# Side-chain swaps in a minibinder against a STAS domain protein

The target, a STAS domain-containing protein from Phycisphaerae (possibly one domain of it): MTSHPFDQNMDQAIESTTFGDVSIVGFQTGSLLDESLVRALESTALNAAVTVDRPKLIVDFEGVVHLTSAALGALLTIRREVEGRQGILILASLSPAIDEVFDIACLRPVFAFAANRSAAIDLCQA

The starting binder, 76 residues long: SRRRAFEEYKDAGVRLFLRDVVPPGEREEAYDRLFRFLADASIADLIEFFEVAKEFSPHPEEIQNLIDGLRELERQ

Backbone model:
């Protein structure tokens, strides 16, 4: 999505919203999850998680095209905080390329996954 | 040597992690893939990875010793 009069500022790379008691963090299409975006993801997700007991958090990877070991580290930090508060963390909308990173890293059993945002919301309510 | 210590901690930690999250028959292939994936990982990234390994380990003290060693190398 290109920047135009009715769009958000072009420098905004992390998007967050809510659905009931579920917090959802997403990205602009084509995101590479470079160092600054990884830091923004971690900060945004942790802020959402620490505001409630038993947080329900979805990280929606729709449009993300690359994932590094630094990004996995940030997700592990987020997971530790969310699960330490007896919450739920769901990773949603992984492309096949991004999904493969979790397989290579042997982290598939460590996280919960959903095919898309809607499915992730359903998992948070089960 | 710091580099030799770093590589020894990485190797030991990766093996302990895989012991606890990968079925026995799949560990050698998983080791090759994961070790290559972590070739350029920072000490900080490895520590986060090994904090997860502690969660799955029946002997978290073994992994904590490796984390402590990595933190010492990071301070040097």
């Amino acid at each position: 999505m290109t920047s135009h009069p009715f769009d958000q500022n072009m420098d905004q790379a992390i998007e967050s919203t809510t659905f009931g008691d579920v917090s959802i963090v997403g990205f602009q299409t084509g995101s590479l999850l470079d160092e600054s975006l990884v830091r923004a993801l971690e900060s945004t997700a942790l802020n959402a998680a620490v505001t409630v007991d038993r947080p329900k958090l979805i990280v929606d990877f729709e449009g993300v095209v690359h994932l590094t070991s630094a990004a996995l580290g940030a997700l592990l930090t987020i997971r530790r905080e969310v699960e330490g508060r007896q919450g739920i963390l769901i990773l949603a909308s992984l492309s096949p390329a991004i999904d493969e990173v979790f397989d290579i890293a042997c982290l598939r059993p460590v996280f919960a996954f959903a095919a898309n945002r809607s499915a992730a919301i359903d998992l948070c309510q089960a | 040597s710091r580099r030799r210590a770093f590589e020894e901690y990485k190797d030991a930690g990766v093996r302990l992690f895989l012991r606890d999250v990968v079925p026995p028959g799949e560990r050698e292939e998983a080791y090759d893939r994961l070790f290559r994936f972590l070739a350029d990982a920072s000490i900080a990234d490895l520590i986060e990875f090994f904090e997860v390994a502690k969660e799955f380990s029946p002997h978290p003290e073994e992994i904590q010793n490796l984390i402590d060693g990595l933190r010492e190398l990071e301070r040097q």

The site is mostly helical. Target Leu72, Leu76, Val101, Ile104, Ala105, Leu107 and Val110 form a hydrophobic surface, with Cys106 in an adjoining loop. Charge comes from the target's basic Arg79 and Arg80 and acidic Glu100 and Asp103.

All structures and binding effects here, however plausible, are computed rather than measured. Each step makes one or more swaps in the best binder so far, called the reference, and is compared with it.

## Step 1: Asp45→Tyr + Glu48→His + Glu51→Lys

All three swaps lie in binder helix 3. Glu48 hydrogen-bonds to target Thr77 and forms a salt bridge with Arg80, while Asp45 only grazes target Ser69 and Ala70, and Glu51 grazes Arg80.

Predicted affinity falls, and no reliable complex emerges. Losing the salt bridge is a plausible cause, though the swaps cannot be judged separately. The starting design remains the reference.

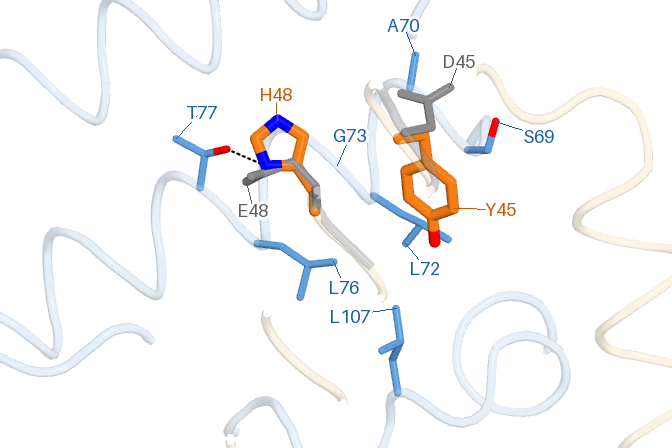
Glu48→His and Asp45→Tyr, with old side chains in gray, new ones in orange and target residues, including Ser69, Ala70 and Thr77, in blue. The close-ups each come from a single predicted structure, whose polar contacts are dashed; the description keeps to bonds found in a majority of the models.

## Step 2: Val22→Ile + Phe37→Thr

Val22, in a binder loop, rests on target Cys106. Phe37, in helix 2, lies against target Ser69, Leu72, Val101 and Ile104.

The pair is computed to be unfavorable and is dropped. The binder's placement becomes uncertain. Threonine probably cannot cover the surface that the ring did, but the larger isoleucine may also contribute.

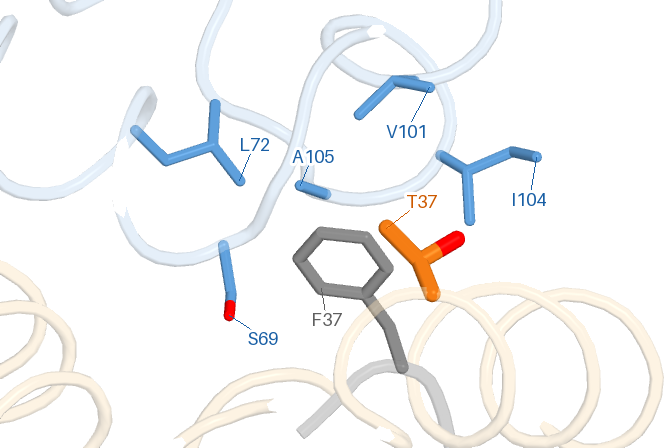
Phe37→Thr beside target Ser69, Leu72, Val101 and Ile104.

## Step 3: Phe56→Arg

In helix 3, Phe56 makes a hydrophobic contact with target Val110.

This variant is less likely to bind, by the model, so the reference stands. There is no trustworthy structure to inspect, but in this sequence arginine may give up aromatic packing without gaining anything in return.

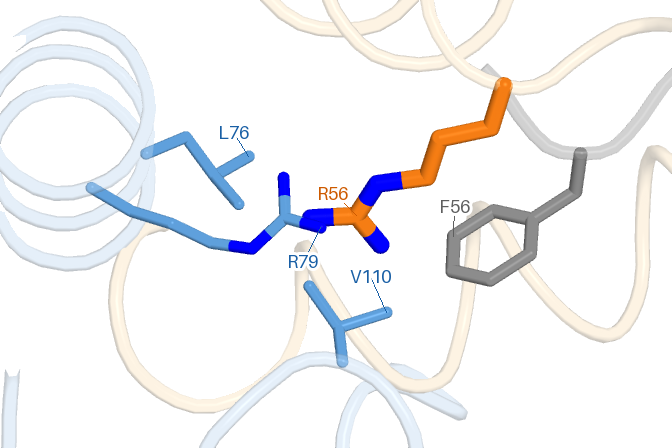
Phe56→Arg laid onto the earlier design's pose, near target Leu76, Arg79 and Val110.

## Step 4: Phe17→Tyr + Arg36→Asn

Phe17, in helix 1, only brushes target Ala105, Cys106 and Leu107. Arg36, in helix 2, has no lasting contact with the target.

Predicted affinity rises, and both swaps enter the reference. Tyr17 hydrogen-bonds to the backbone of target Ala105 and Cys106 and packs against Cys106, as binder Val21 now does too. Tyrosine keeps the ring and adds a hydroxyl, which suits exposed backbone beside a greasy surface. That is the likelier source of the gain, although Asn36 cannot be excluded.

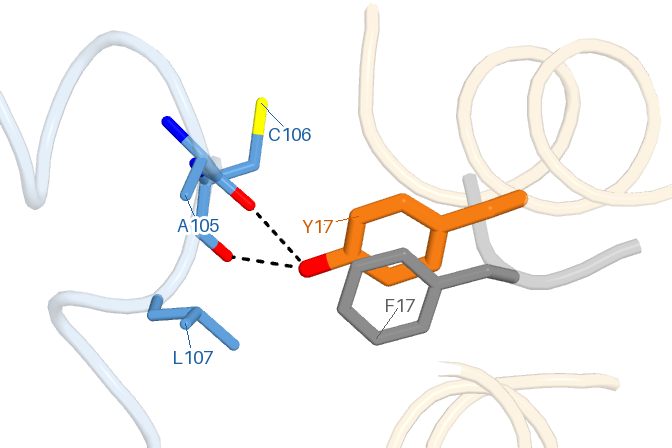
Phe17→Tyr with target Ala105, Cys106 and Leu107.

## Step 5: Ala44→Ser

Ala44 sits in helix 3 and does not engage the target.

Predicted affinity is essentially unchanged, and alanine stays. Serine finds no steady target partner either, which probably explains why its hydroxyl makes so little difference.

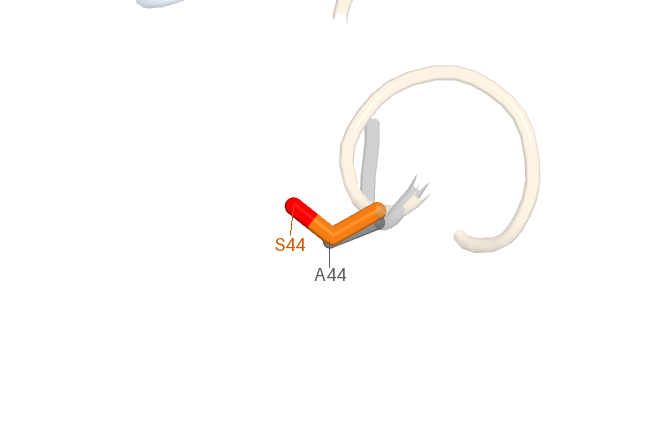
Ala44→Ser, with no target residue close enough to draw.

## Step 6: Arg33→Val + Phe37→Ser

Both positions are in helix 2. Arg33 forms salt bridges with target Glu100 and Asp103 and leans on Ile104. Phe37 covers target Thr68, Ser69, Leu72, Val101 and Ile104.

Predicted affinity falls sharply, and the pair is discarded. The model finds no convincing way to seat the binder. Valine cannot pair with acids and serine offers little nonpolar surface, so helix 2 presumably loses both kinds of grip at once.

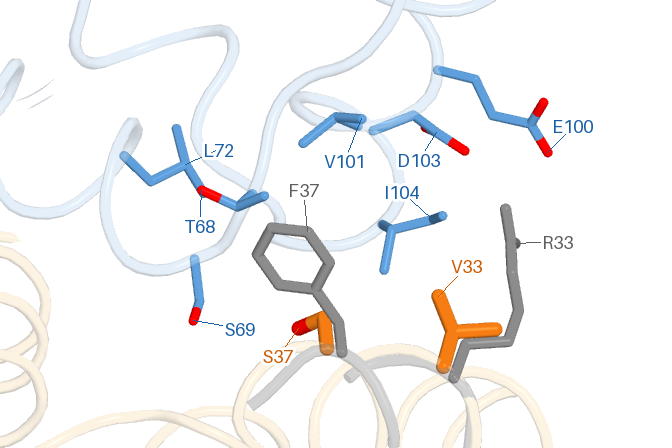
Phe37→Ser and Arg33→Val laid onto the earlier design's pose, near target Leu72, Glu100, Val101, Asp103 and Ile104.

## Step 7: Leu38→Tyr + Phe49→Arg

Leu38, in helix 2, just reaches target Ser69. Phe49, in helix 3, sits against target Leu76 and Leu107.

The combination is computed to be strongly unfavorable and is not kept. No dependable bound arrangement results. Placing a charge against leucines is probably costly, because arginine must shed water without meeting a polar partner. The added bulk of Tyr38 could also matter.

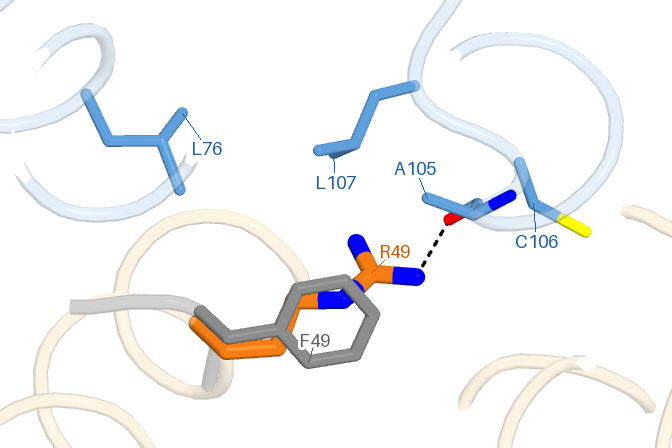
Phe49→Arg with target Leu76, Ala105, Cys106 and Leu107.

## Step 8: Glu51→Arg

This swap reverses the charge of a helix 3 residue that has only glancing contact with target Arg80.

Predicted affinity holds about level, so the reference keeps glutamate. Arg51 lies close to the like charge of target Arg80 with no evident penalty, perhaps because water screens these long, flexible side chains.

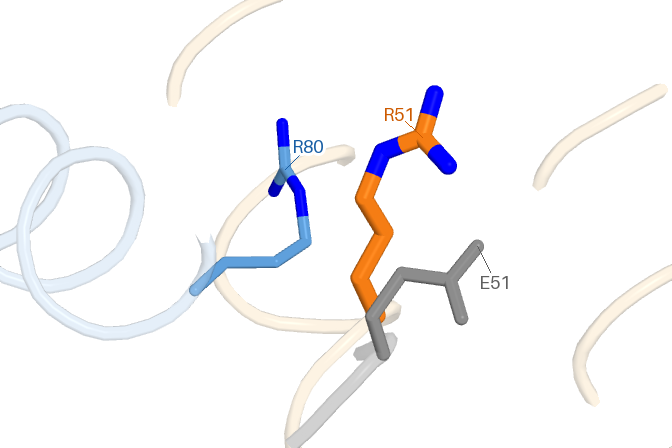
Glu51→Arg next to target Arg80.

## Step 9: Phe56→Arg

The swap from step 3 is now made in a reference carrying Tyr17 and Asn36. Phe56 still rests on target Val110.

Predicted affinity is much higher, and this becomes the reference. Arg56 retains the packing against target Val110 and adds a hydrogen bond to the backbone of Cys106. Arginine can do both because it has a nonpolar stem and a hydrogen-donating tip.

Only the swaps of step 4 separate this result from the loss in step 3. One reading is that Tyr17, which bonds to the same stretch of target backbone, holds the binder where Arg56 can reach its partner.

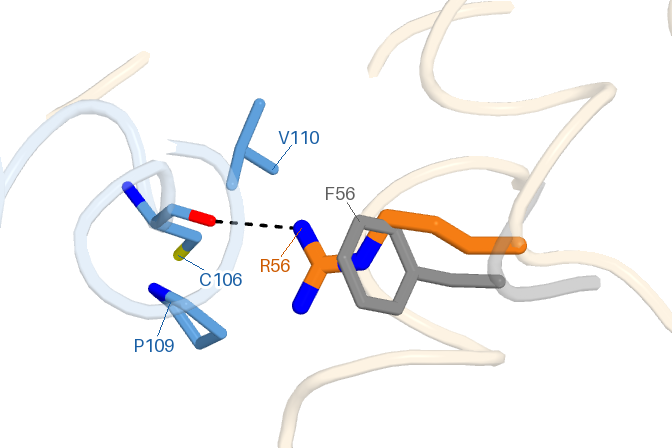
Phe56→Arg with target Cys106, Pro109 and Val110.

## Step 10: Glu55→Arg

Glu55, in helix 3, forms a salt bridge with target Arg79.

By the model, the variant is far less likely to bind, and glutamate is retained. Arg55 puts positive charge beside target Arg79, and binder Phe37 loses its contact with target Ile104. Since this swap comes alone, turning an attraction into a repulsion is a well-supported explanation.

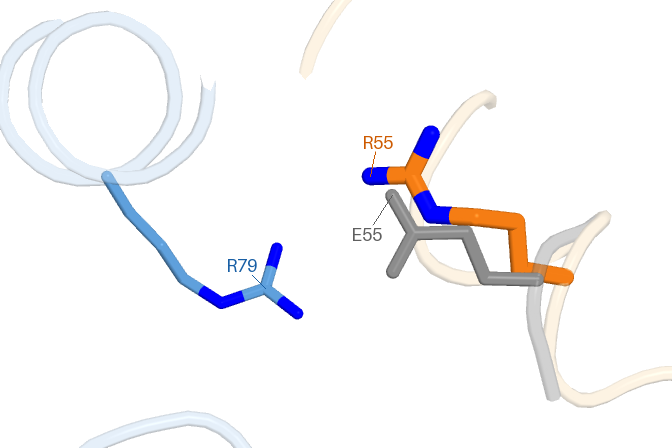
Glu55→Arg next to target Arg79.

## Step 11: Glu51→Arg

The swap from step 8 returns, with Arg56 now present. In this reference, Glu51 has no persistent target contact.

This time predicted affinity rises, and Arg51 is carried forward. It packs against target Arg80 despite their like charges. Arginines can stack their flat ends, and such packing may outweigh the repulsion. Unlike Glu55, this glutamate also has no salt bridge to lose. Step 8 showed no packing here, so Arg56 may have subtly shifted the fit.

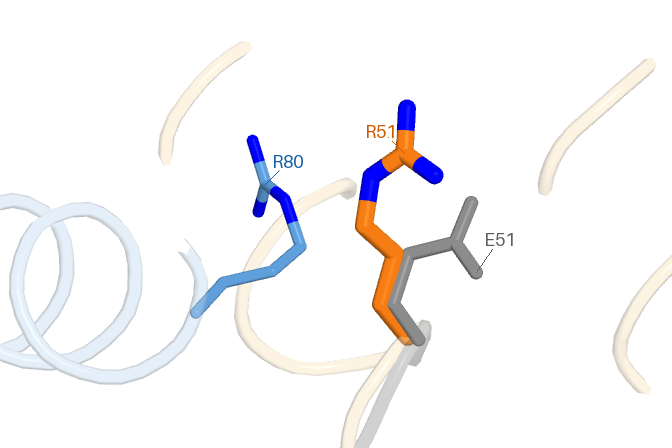
Glu51→Arg and target Arg80.

## Step 12: Leu18→Phe

Leu18, in helix 1, makes only light contact with target Cys106 in the reference.

Predicted affinity falls steeply, so leucine stays. The variant cannot be placed on the target with any certainty. So light a contact does not explain the loss; the ring may crowd the binder's own core or disturb neighboring Tyr17.

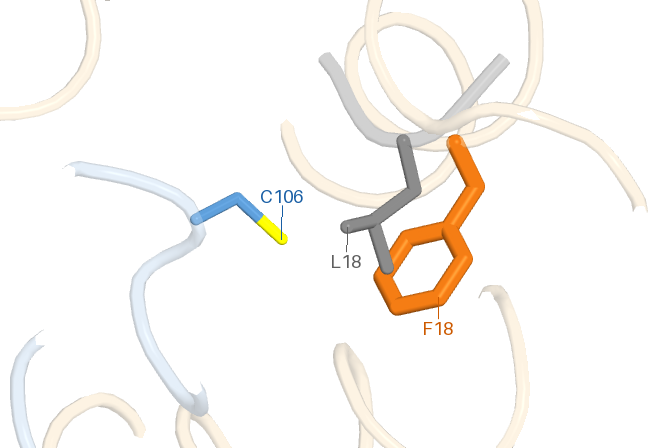
Leu18→Phe laid onto the earlier design's pose, beside target Cys106.

## Step 13: Tyr17→Gln + Glu48→Gln

Tyr17 bonds to the backbone of target Ala105 and Cys106 and lies against Cys106. Glu48 pairs with target Arg80.

Predicted affinity is lower, and neither swap is kept. Gln17 preserves only the bond to target Ala105, while Gln48 merely skims target Gly73, Leu76, Thr77 and Arg80. Binder Leu34 and Asp45 also lose their packing on target Ala105 and Ala70, respectively. Glutamine seems an incomplete substitute for the ring, the charge or both.

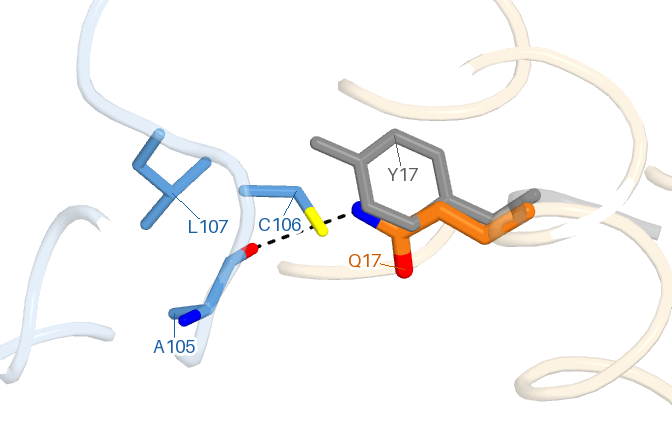
Tyr17→Gln with target Ala105, Cys106 and Leu107.

## Step 14: Tyr17→Phe + Val22→Tyr + Val52→Leu

Tyr17 holds the target backbone at Ala105 and Cys106, and loop residue Val22 grazes that cysteine. Val52, in helix 3, nestles against target Leu76 and Val110.

Together the swaps are computed to be highly unfavorable, and the reference is unchanged. The modelled complex is too uncertain to read. Phenylalanine lacks the bonding hydroxyl and the other swaps add bulk, so any of them could contribute.

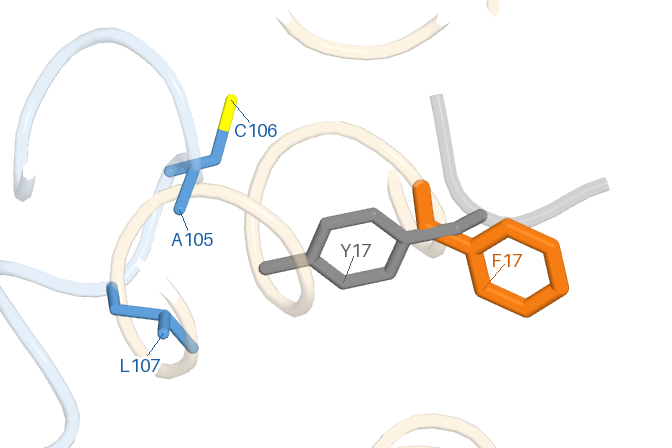
Tyr17→Phe laid onto the earlier design's pose, near target Ala105, Cys106 and Leu107.

## Step 15: Phe6→Lys + Asp32→Arg + Asp45→Ala

Phe6 in helix 1 and Asp32 in helix 2 have no regular target partners. Asp45, in helix 3, rests on target Ala70.

The variant is more likely to bind, by the model, and all three swaps join the reference. Lys6 and Arg32 remain off the interface, Ala45 lightly touches target Ser69 and Gly73, and binder Phe37 loses packing with target Ile104. These contacts do not explain the gain. Removing a carboxylate from beside an uncharged surface might help, as might the change in overall charge.

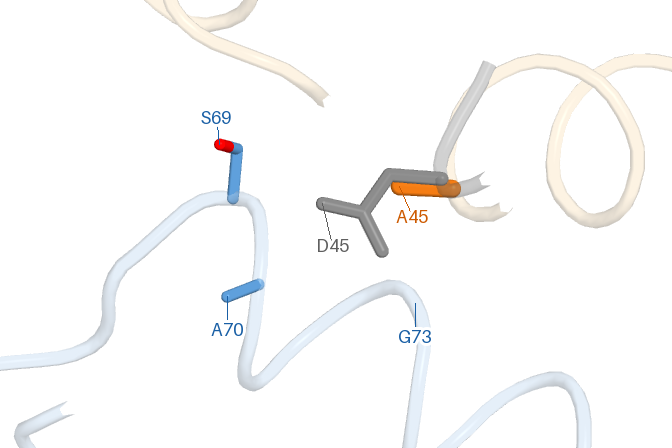
Asp45→Ala with target Ser69, Ala70 and Gly73.

## Step 16: Val52→Leu

One swap from step 14 now appears alone, at the valine that meets target Leu76 and Val110.

Predicted affinity is much lower, and valine stays. Leu52 keeps those partners and even reaches target Leu107, so extra contact need not mean a better fit. The longer side chain may prop helix 3 away from its preferred position.

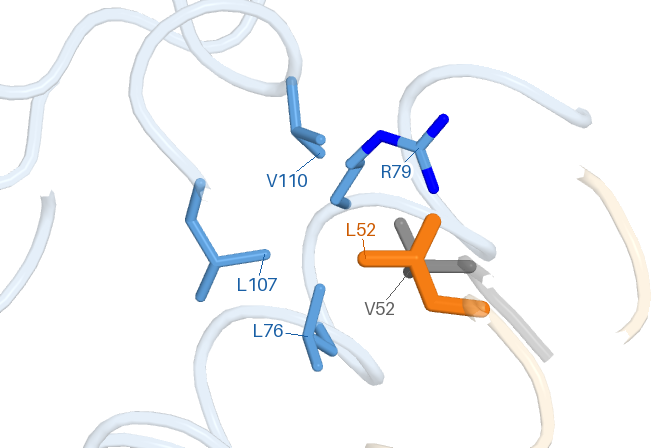
Val52→Leu among target Leu76, Arg79, Leu107 and Val110.

## Step 17: Gly13→Ala

Gly13 lies in helix 1, without sustained contact with the target.

The swap is computed to be unfavorable and is left out. Ala13 does not engage the target either, so the contacts offer no explanation. Alanine usually stabilizes helices, but its methyl group may lack room inside this binder.

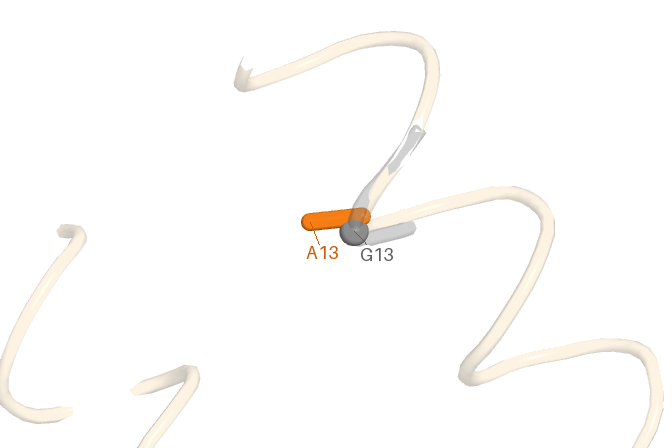
Gly13→Ala, with no target residue near enough to be shown.

## The resulting design

The best design overall is the reference from step 15: SRRRAKEEYKDAGVRLYLRDVVPPGEREEAYRRLFNFLADASIAALIEFFRVAKERSPHPEEIQNLIDGLRELERQ

It carries Phe6→Lys + Phe17→Tyr + Asp32→Arg + Arg36→Asn + Asp45→Ala + Glu51→Arg + Phe56→Arg. Its predicted affinity is far higher than that of the starting design, and its interface is modelled with confidence.

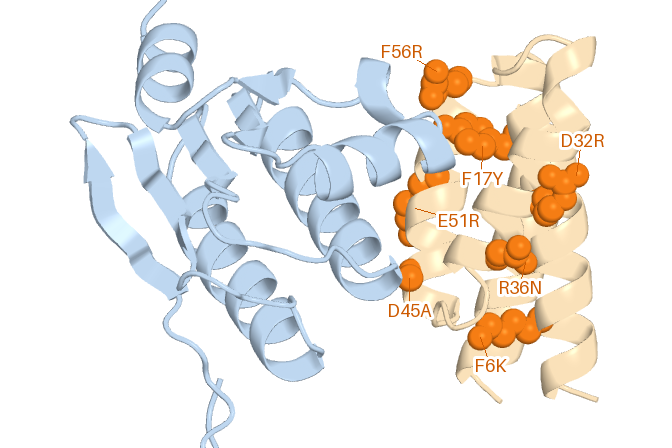
The final complex, with the target in pale blue, the binder in pale orange and side chains that differ from the start as orange spheres.

## What this target wants from a binder

The predictions favor a closely fitted hydrophobic center. Binder Phe37 covers target Thr68, Ser69, Leu72 and Val101, and binder Phe49 meets target Leu76 and Leu107. A compact valine at binder position 52 suits target Leu76 and Val110, while binder Leu34 and Val21 cover target Ala105 and Cys106.

They also favor side chains that both pack and hydrogen-bond to the target backbone around Cys106: tyrosine at binder position 17 and arginine at 56. That arginine helps only once Tyr17 and Asn36 are present, and binder Arg51, against target Arg80, helps only after Arg56 arrives. The preferred salt bridges join binder Glu55, Glu48 and Arg33 to target Arg79, Arg80 and Glu100, respectively, with the most direct evidence for Glu55.

In the binder, single swaps argue against arginine at 55 and against extra bulk in the form of Ala13, Phe18 or Leu52. With less certainty, because the swaps came in groups, the predictions also disfavor small polar residues at 37, arginine at 49, and giving up Tyr17, Arg33 or Glu48.